Designing a nanobody against an MmgE/PrpD family protein

Target, from Cryptosporangium (possibly one domain of the protein): MTPSSPYGPASFAEVYPDVVAAGSLATALGRAAADAGLDLGEIQAADPMVVLEWAEVRSVTPEGRPLWVRTTPFERVFGIDGRSHDGQRLRGGTSDLTEVARAAAAWRSGATFEEIRRAAAFLLP

Starting nanobody: QVQLQESGGGLVQAGGSLRLSCAASGSTISDDDVGWYRQAPGKQREFVAISELGKIDYAGSVKGRFTISRDNAKNTVYLQMNSLEPEDTAVYYCNVLTPEGPYWGQGTQVTVSA

Predicted complex (target, then binder):
């Protein structure tokens, strides 16, 4: 049995070294997007208490609902949640921030749910 | 939009049990990812239990003692806490992730005496 901690036997820094090095999940995601040639617009650190665990990618739609990105505890998985412009829930998890950035970029472009899923196979059907 | 209300905390002797409830209002949370977190005085908030993306997992220190569950008819998430230890003393928070963002409860105090 592994000992208790906020993030299991490995520290947050061991599981998410890129997020720690960036100082926030929002900045880490922005760096991954830039490295891949993607523009995610403004990415907010939603709350000072959770800057390492939580980020939002702003919508280009009139309603302004963001795409939410979070670290998960205990192993390296970035979870996302939000809605496509055609109303379908976007939800999935991956260990690769570049895949998150690709999903977010397709979502920001106004792509339909099915188009986003083609760009981001980790998204649940 | 979603409001979360924790209850069920209190004082308990080591070895005892408590069940925490997190009742949601304003929207149905049956399809949302949910979790329980705790924060002891002077310490960072830590994950306790999570039901996320079809996966249930627990912090190592609580695995085998704590169980996360839901009652969708009551729009409520639970944390059953058995074999409580003084080190479990903390404010416990529920968290729900929706497409509109994360929501947190106000917290409920659990105090475990030796």

The site was a sheet bearing the target's W54, W68, R70, R89 and R91, with nearby loops carrying R65, P73 and F74. The nanobody's CDR1 faced R89 and R91, CDR2 met the loop from T72 to E75, and CDR3 lay across the tryptophans. Numbering is sequential along each chain and follows no antibody scheme.

All structures and outcomes here were computed, not measured. Each round made substitutions in the nanobody and compared the variant with the parent, the best design up to that point.

1. E52F/D57K/L97W changed two loops. In CDR2, E52 had touched the target's T72 and D57 its F74, while L97 in CDR3 had rested on W54, W68, R70 and D81. Predicted binding improved greatly, and the variant became the parent. F52 spread over the target's R70, T72, F74, V77 and G79, W97 lay against W54 and R70, and K57 stayed on F74. The binder's K55 lost its salt bridge to E75. The aromatic rings probably covered this partly nonpolar surface better, although the round did not separate the three substitutions.

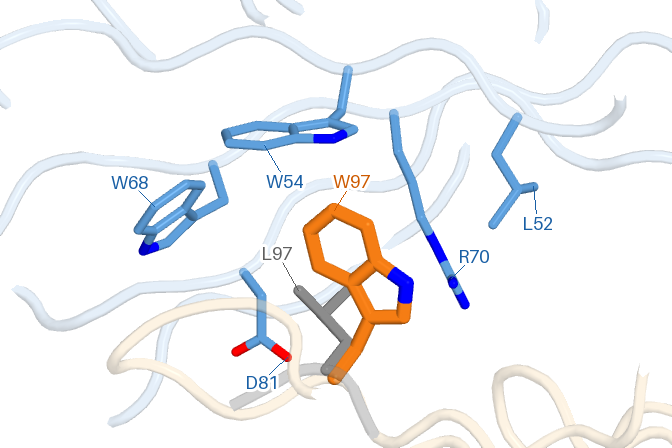
L97W near the target's W54, W68, R70 and D81, with the old side chain gray, the new one orange and target residues blue. Each close-up shows one of several predicted models, with close polar atoms joined by dashes; only those that persist from model to model count as bonds in the text.

2. D31N removed a charge from a CDR1 residue that made a backbone hydrogen bond with the target's R91. Predicted binding was essentially unchanged, so the parent stayed. N31 made backbone bonds with both R89 and R91, while the binder's I50 lost contact with F74. An interaction through the backbone presumably had little need of the charge.

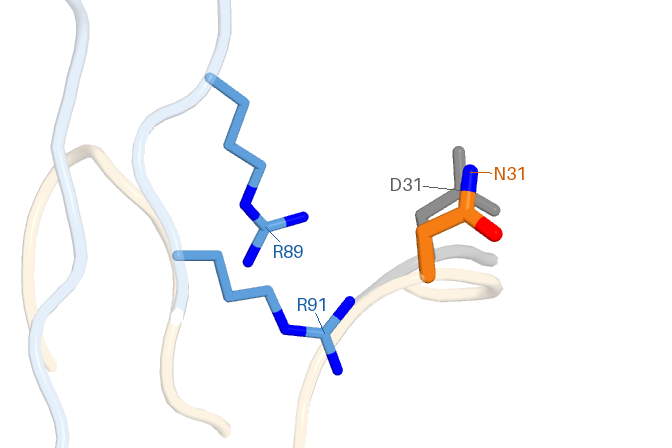
D31N beside the target's R89 and R91.

3. E100D shortened an acid in CDR3. The glutamate had leaned on the target's R65, made a backbone hydrogen bond with it and formed a salt bridge with R83. The substitution was predicted to improve binding and was carried forward. D100 gave up the backbone bond but paired with both arginines, suggesting that the shorter side chain placed its carboxylate better for R65.

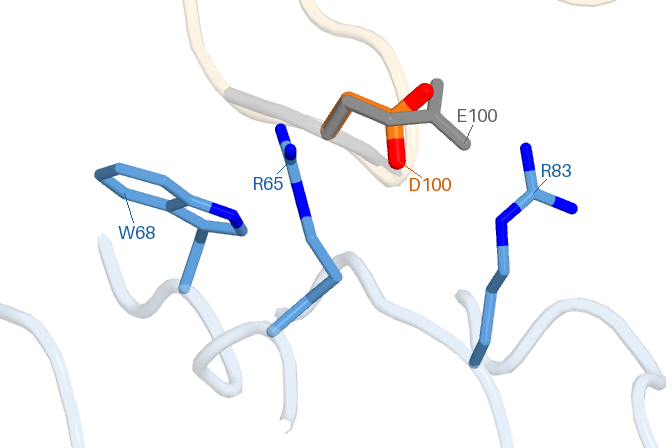
E100D with the target's R65, W68 and R83.

4. I50T/T98V altered I50 in CDR2, which sat against the target's P73 and F74, and T98 in CDR3, which only grazed D81 and R89. The calculation disfavored the pair. T50 held no lasting contact, V98 remained peripheral, and the binder's D100 lost its bridge to R83. Lost nonpolar packing at position 50 was the likelier cause, though neither substitution was tested alone.

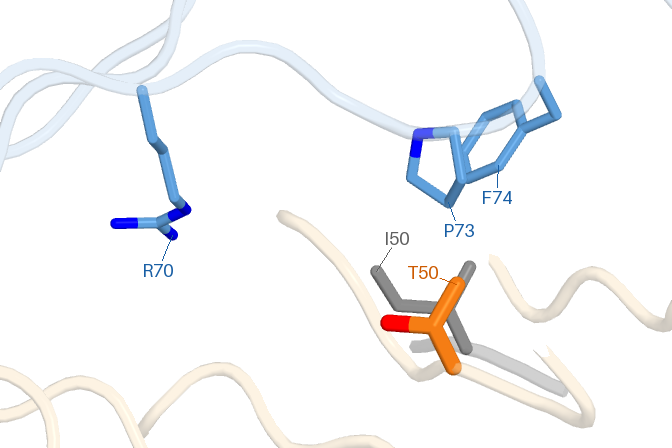
I50T near the target's R70, P73 and F74.

5. I50N/D100K put an amide in place of the isoleucine on the target's P73 and F74, and reversed the charge paired with R65 and R83. Predicted binding was greatly reduced. N50 traded its packing for a hydrogen bond to T72, and K100 still touched R65 but had no salt bridges. The binder's R45 also parted from E53, F52 from G79 and P99 from R83. Both lost packing and a positive charge among arginines could have contributed.

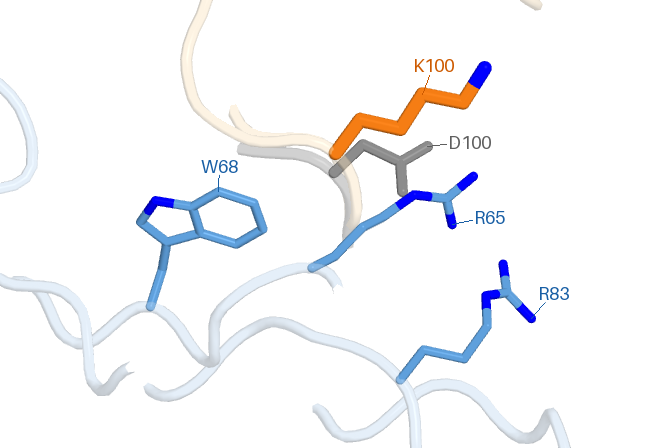
D100K with the target's R65, W68 and R83.

6. D31E lengthened the CDR1 acid that had a backbone hydrogen bond with the target's R91. The calculation showed no real preference, and D31 was retained. Like asparagine, glutamate made backbone bonds with R89 and R91, again suggesting that the side chain mattered little.

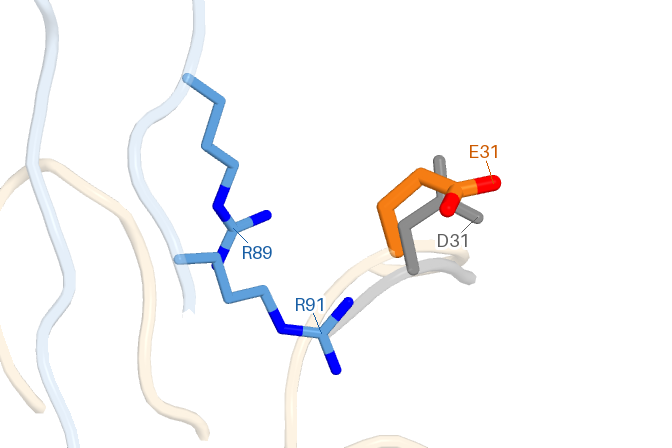
D31E beside the target's R89 and R91.

7. T28D/K55E introduced acids into CDR1 and CDR2, at positions with no persistent target contact in the parent. Predicted binding improved, and this variant became the parent. Neither new residue made a steady contact, so direct interactions did not explain the gain. A more negative binder may have suited the arginine-rich site at longer range.

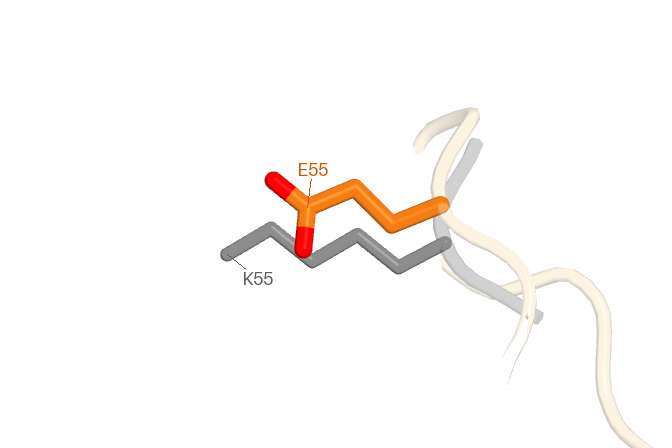
K55E, with no target residue close enough to be drawn.

8. W97L/D100Q returned position 97 to leucine and neutralized position 100. W97 had covered the target's W54, W68 and R70, and D100 had formed a salt bridge with R65. The pair was predicted to impair binding severely. L97 reached only W54 and D81, and Q100 touched R65 without an ion pair. The binder's D33 lost its bridge to R70, which now hydrogen-bonded to framework Y37, and P99 left R83. The smaller side chain and missing charge probably both carried a cost.

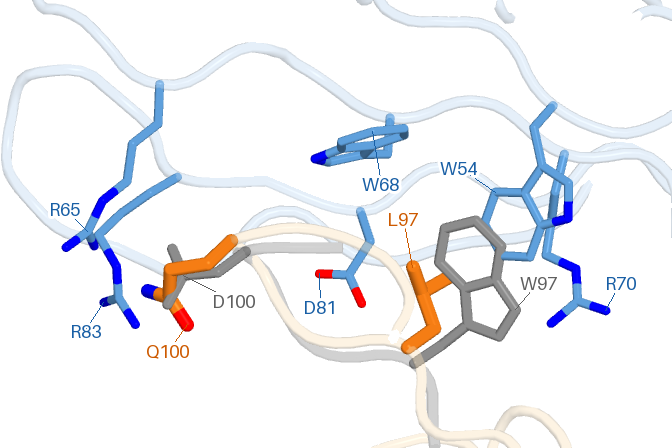
W97L/D100Q among the target's W54, R65, W68, R70, D81 and R83.

9. D31W/I50L/K57H changed D31, with its backbone bonds to the target's R89 and R91, I50 on P73 and F74, and K57 on F74. Predicted binding stayed about the same, and the parent was kept. W31 retained the bond with R91, while L50 and H57 preserved their predecessors' contacts. Unless opposing effects cancelled, position 31 accepted even a bulky ring, and leucine supplied the nonpolar surface needed at 50.

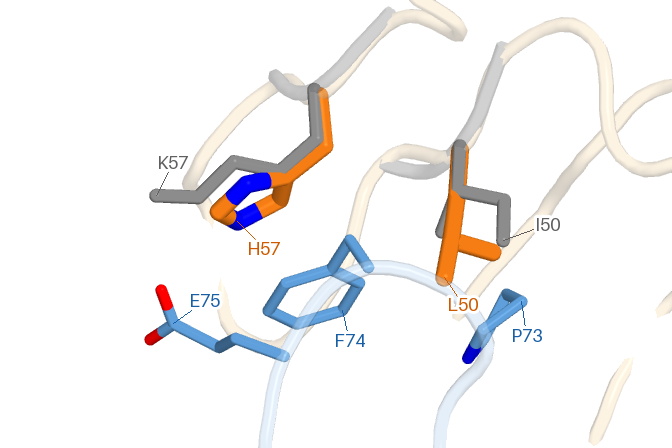
I50L/K57H beside the target's P73, F74 and E75.

10. L53W/W97L/P99R replaced L53, which touched the target's G92, and W97, which lay on W54, W68 and R70. It also removed P99, which nestled against G82, R83 and R89 and made a backbone hydrogen bond with W68. The calculation strongly disfavored this variant. It could not be placed reliably on the target, so new contacts could not be read. An arginine facing arginines and the loss of the ring at 97 were plausible liabilities.

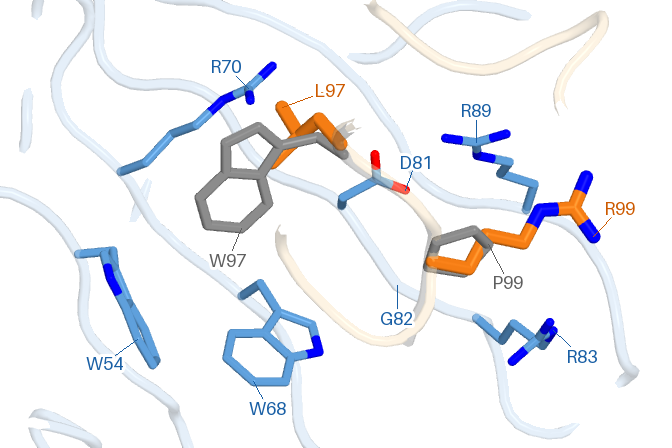
P99R/W97L laid onto the parent's pose, near the target's W54, W68, R70, R83 and R89.

11. F52Y/D100R/G101L added a hydroxyl to the ring covering the target's R70, T72, F74, V77 and G79, reversed the charge paired with R65, and enlarged a CDR3 glycine that just brushed W68. Predicted binding fell sharply. No dependable binding mode emerged. Repulsion at 100 or crowding at 101 could have been responsible, leaving the effect of tyrosine itself unknown.

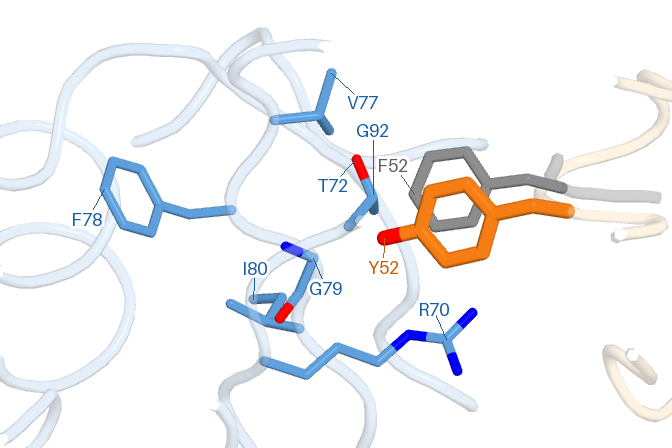
F52Y among the target's R70, T72, V77 and G79.

12. W97F reduced the size of the ring resting on the target's W54, W68 and R70. It was predicted to impair binding. F97 kept those neighbors and added D81, and the binder's W104 reached W54. However, I50 and F52 both lost F74, and E55 approached the target's like-charged E75. Tryptophan's broader ring may have seated the nanobody in a way that also preserved CDR2 packing.

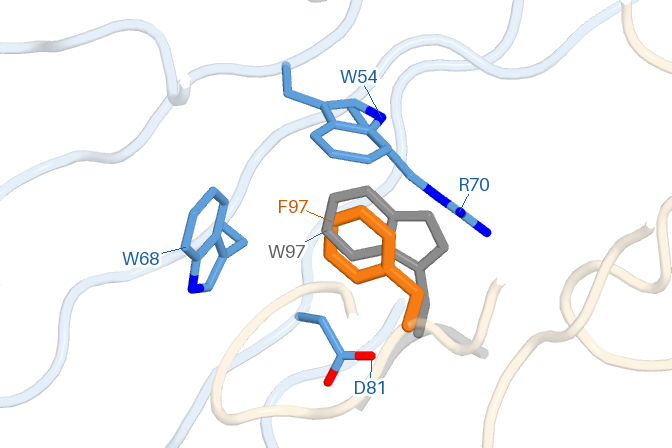
W97F with the target's W54, W68, R70 and D81.

13. G101L, now on its own, added a branched side chain where glycine had scarcely met the target's W68. Predicted binding was greatly reduced. L101 lay against W68 and the binder's D100 gained a backbone bond with it, but R70 lost both its salt bridge to D33 and its packing with F52, bonding to Y37 instead. The new local contacts apparently came at the expense of those around R70.

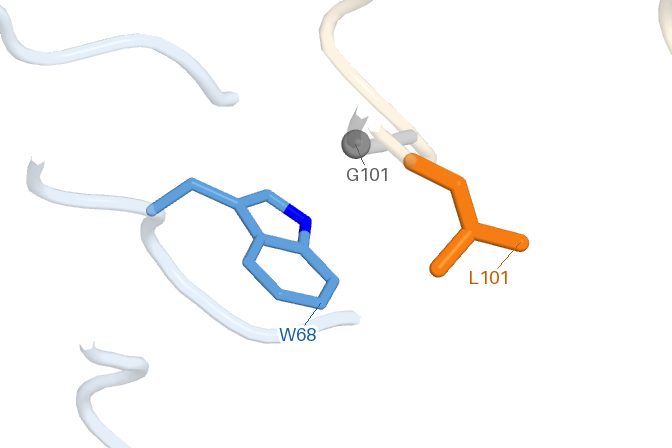
G101L beside the target's W68.

14. G101F put an aromatic ring at the same glycine, on the edge of the target's W68. This too was strongly disfavored by the calculation. F101 packed against W68 and D100 gained the same backbone bond, while D33 and F52 again lost R70. The shared pattern suggested that the loop needed glycine's small size or backbone freedom.

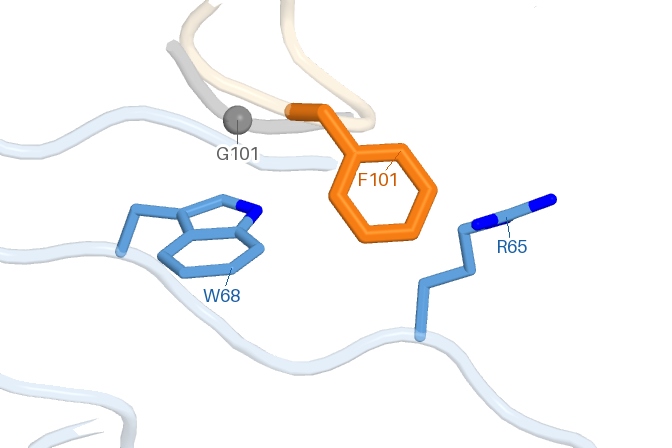
G101F near the target's R65 and W68.

15. D33S removed a CDR1 carboxylate that bridged the target's R70 and R91 despite lying near the acidic D81. The substitution was predicted to impair binding greatly. S33 had no stable contact, and F52 lost R70 and V77. The binder's Y37 bonded to R70 and W97 reached G79 and I80, without making up the loss. The two salt bridges seemed to outweigh any repulsion from D81.

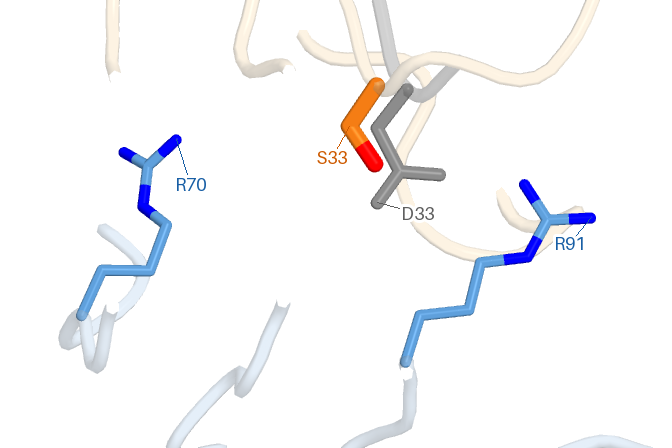
D33S with the target's R70 and R91.

16. W97F/D100E/P102F reworked CDR3, where W97 touched the target's W54, W68 and R70, D100 paired with R65, and P102 rested on W54 and W68. Predicted binding dropped steeply. The nanobody shifted, with F97 adding D81, E100 pairing with R83 instead of R65, and F102 exchanging W68 for D47. D33 lost R70, and I50 and F52 lost F74. F97 and E100 had each been less favored before, so proline's share of the effect was uncertain.

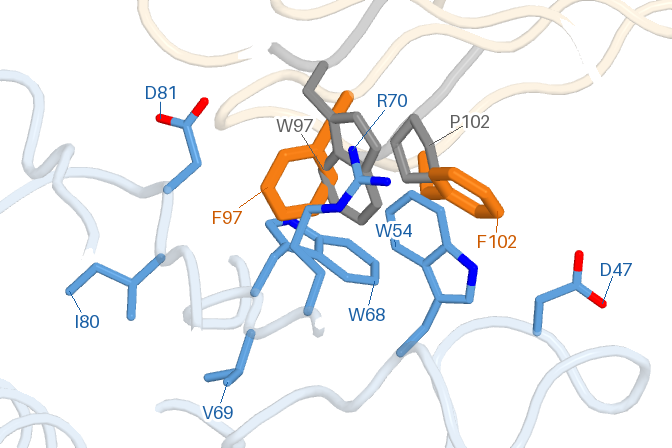
W97F/P102F near the target's D47, W54, W68, R70 and D81.

17. D33W/L53Y/P99W placed an aromatic residue in each CDR. D33 had bridged the target's R70 and R91, L53 had touched G92, and P99 had met W68, G82, R83 and R89. The calculation strongly disfavored the combination and gave no trustworthy arrangement of the complex. Losing D33 was a likely cause, given round 15, and the added bulk may have compounded it.

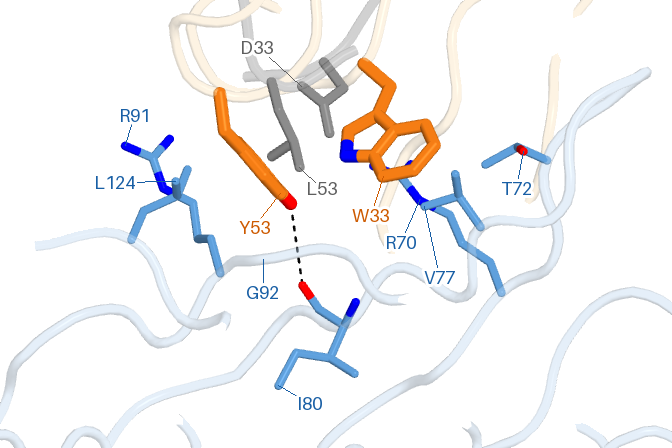
D33W/L53Y near the target's R70, T72, R91 and G92.

The best design was the parent from round 7, carrying T28D/E52F/K55E/D57K/L97W/E100D. It had a confidently modelled interface and was predicted to bind far better than the starting nanobody.

Final sequence: QVQLQESGGGLVQAGGSLRLSCAASGSDISDDDVGWYRQAPGKQREFVAISFLGEIKYAGSVKGRFTISRDNAKNTVYLQMNSLEPEDTAVYYCNVWTPDGPYWGQGTQVTVSA

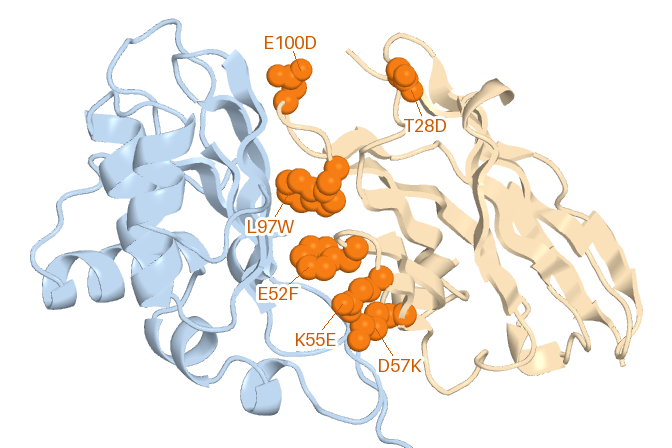
The final complex, with the target pale blue, the binder pale orange and side chains that differ from the start as orange spheres.

Against this target, the predictions favored acids facing the arginines and broad nonpolar contacts beside them. The clearest preferences in the binder were aspartate at 33 for the target's R70 and R91, aspartate over glutamate at 100 for R65, tryptophan at 97 for W54, W68 and R70, and glycine at 101. Evidence from combined substitutions supported phenylalanine at 52, isoleucine or leucine at 50 against P73 and F74, and added negative charge at 28 and 55. Prolines at 99 and 102 were modelled in contact but never varied alone, while position 31 was permissive.

The calculations argued against bulk at 101, a smaller ring at 97 and loss of the acid at 33, and less directly against polar residues at 50 and neutral or positive ones at 100. Gaining a local contact was not favored when it disturbed the binder's hold on R70.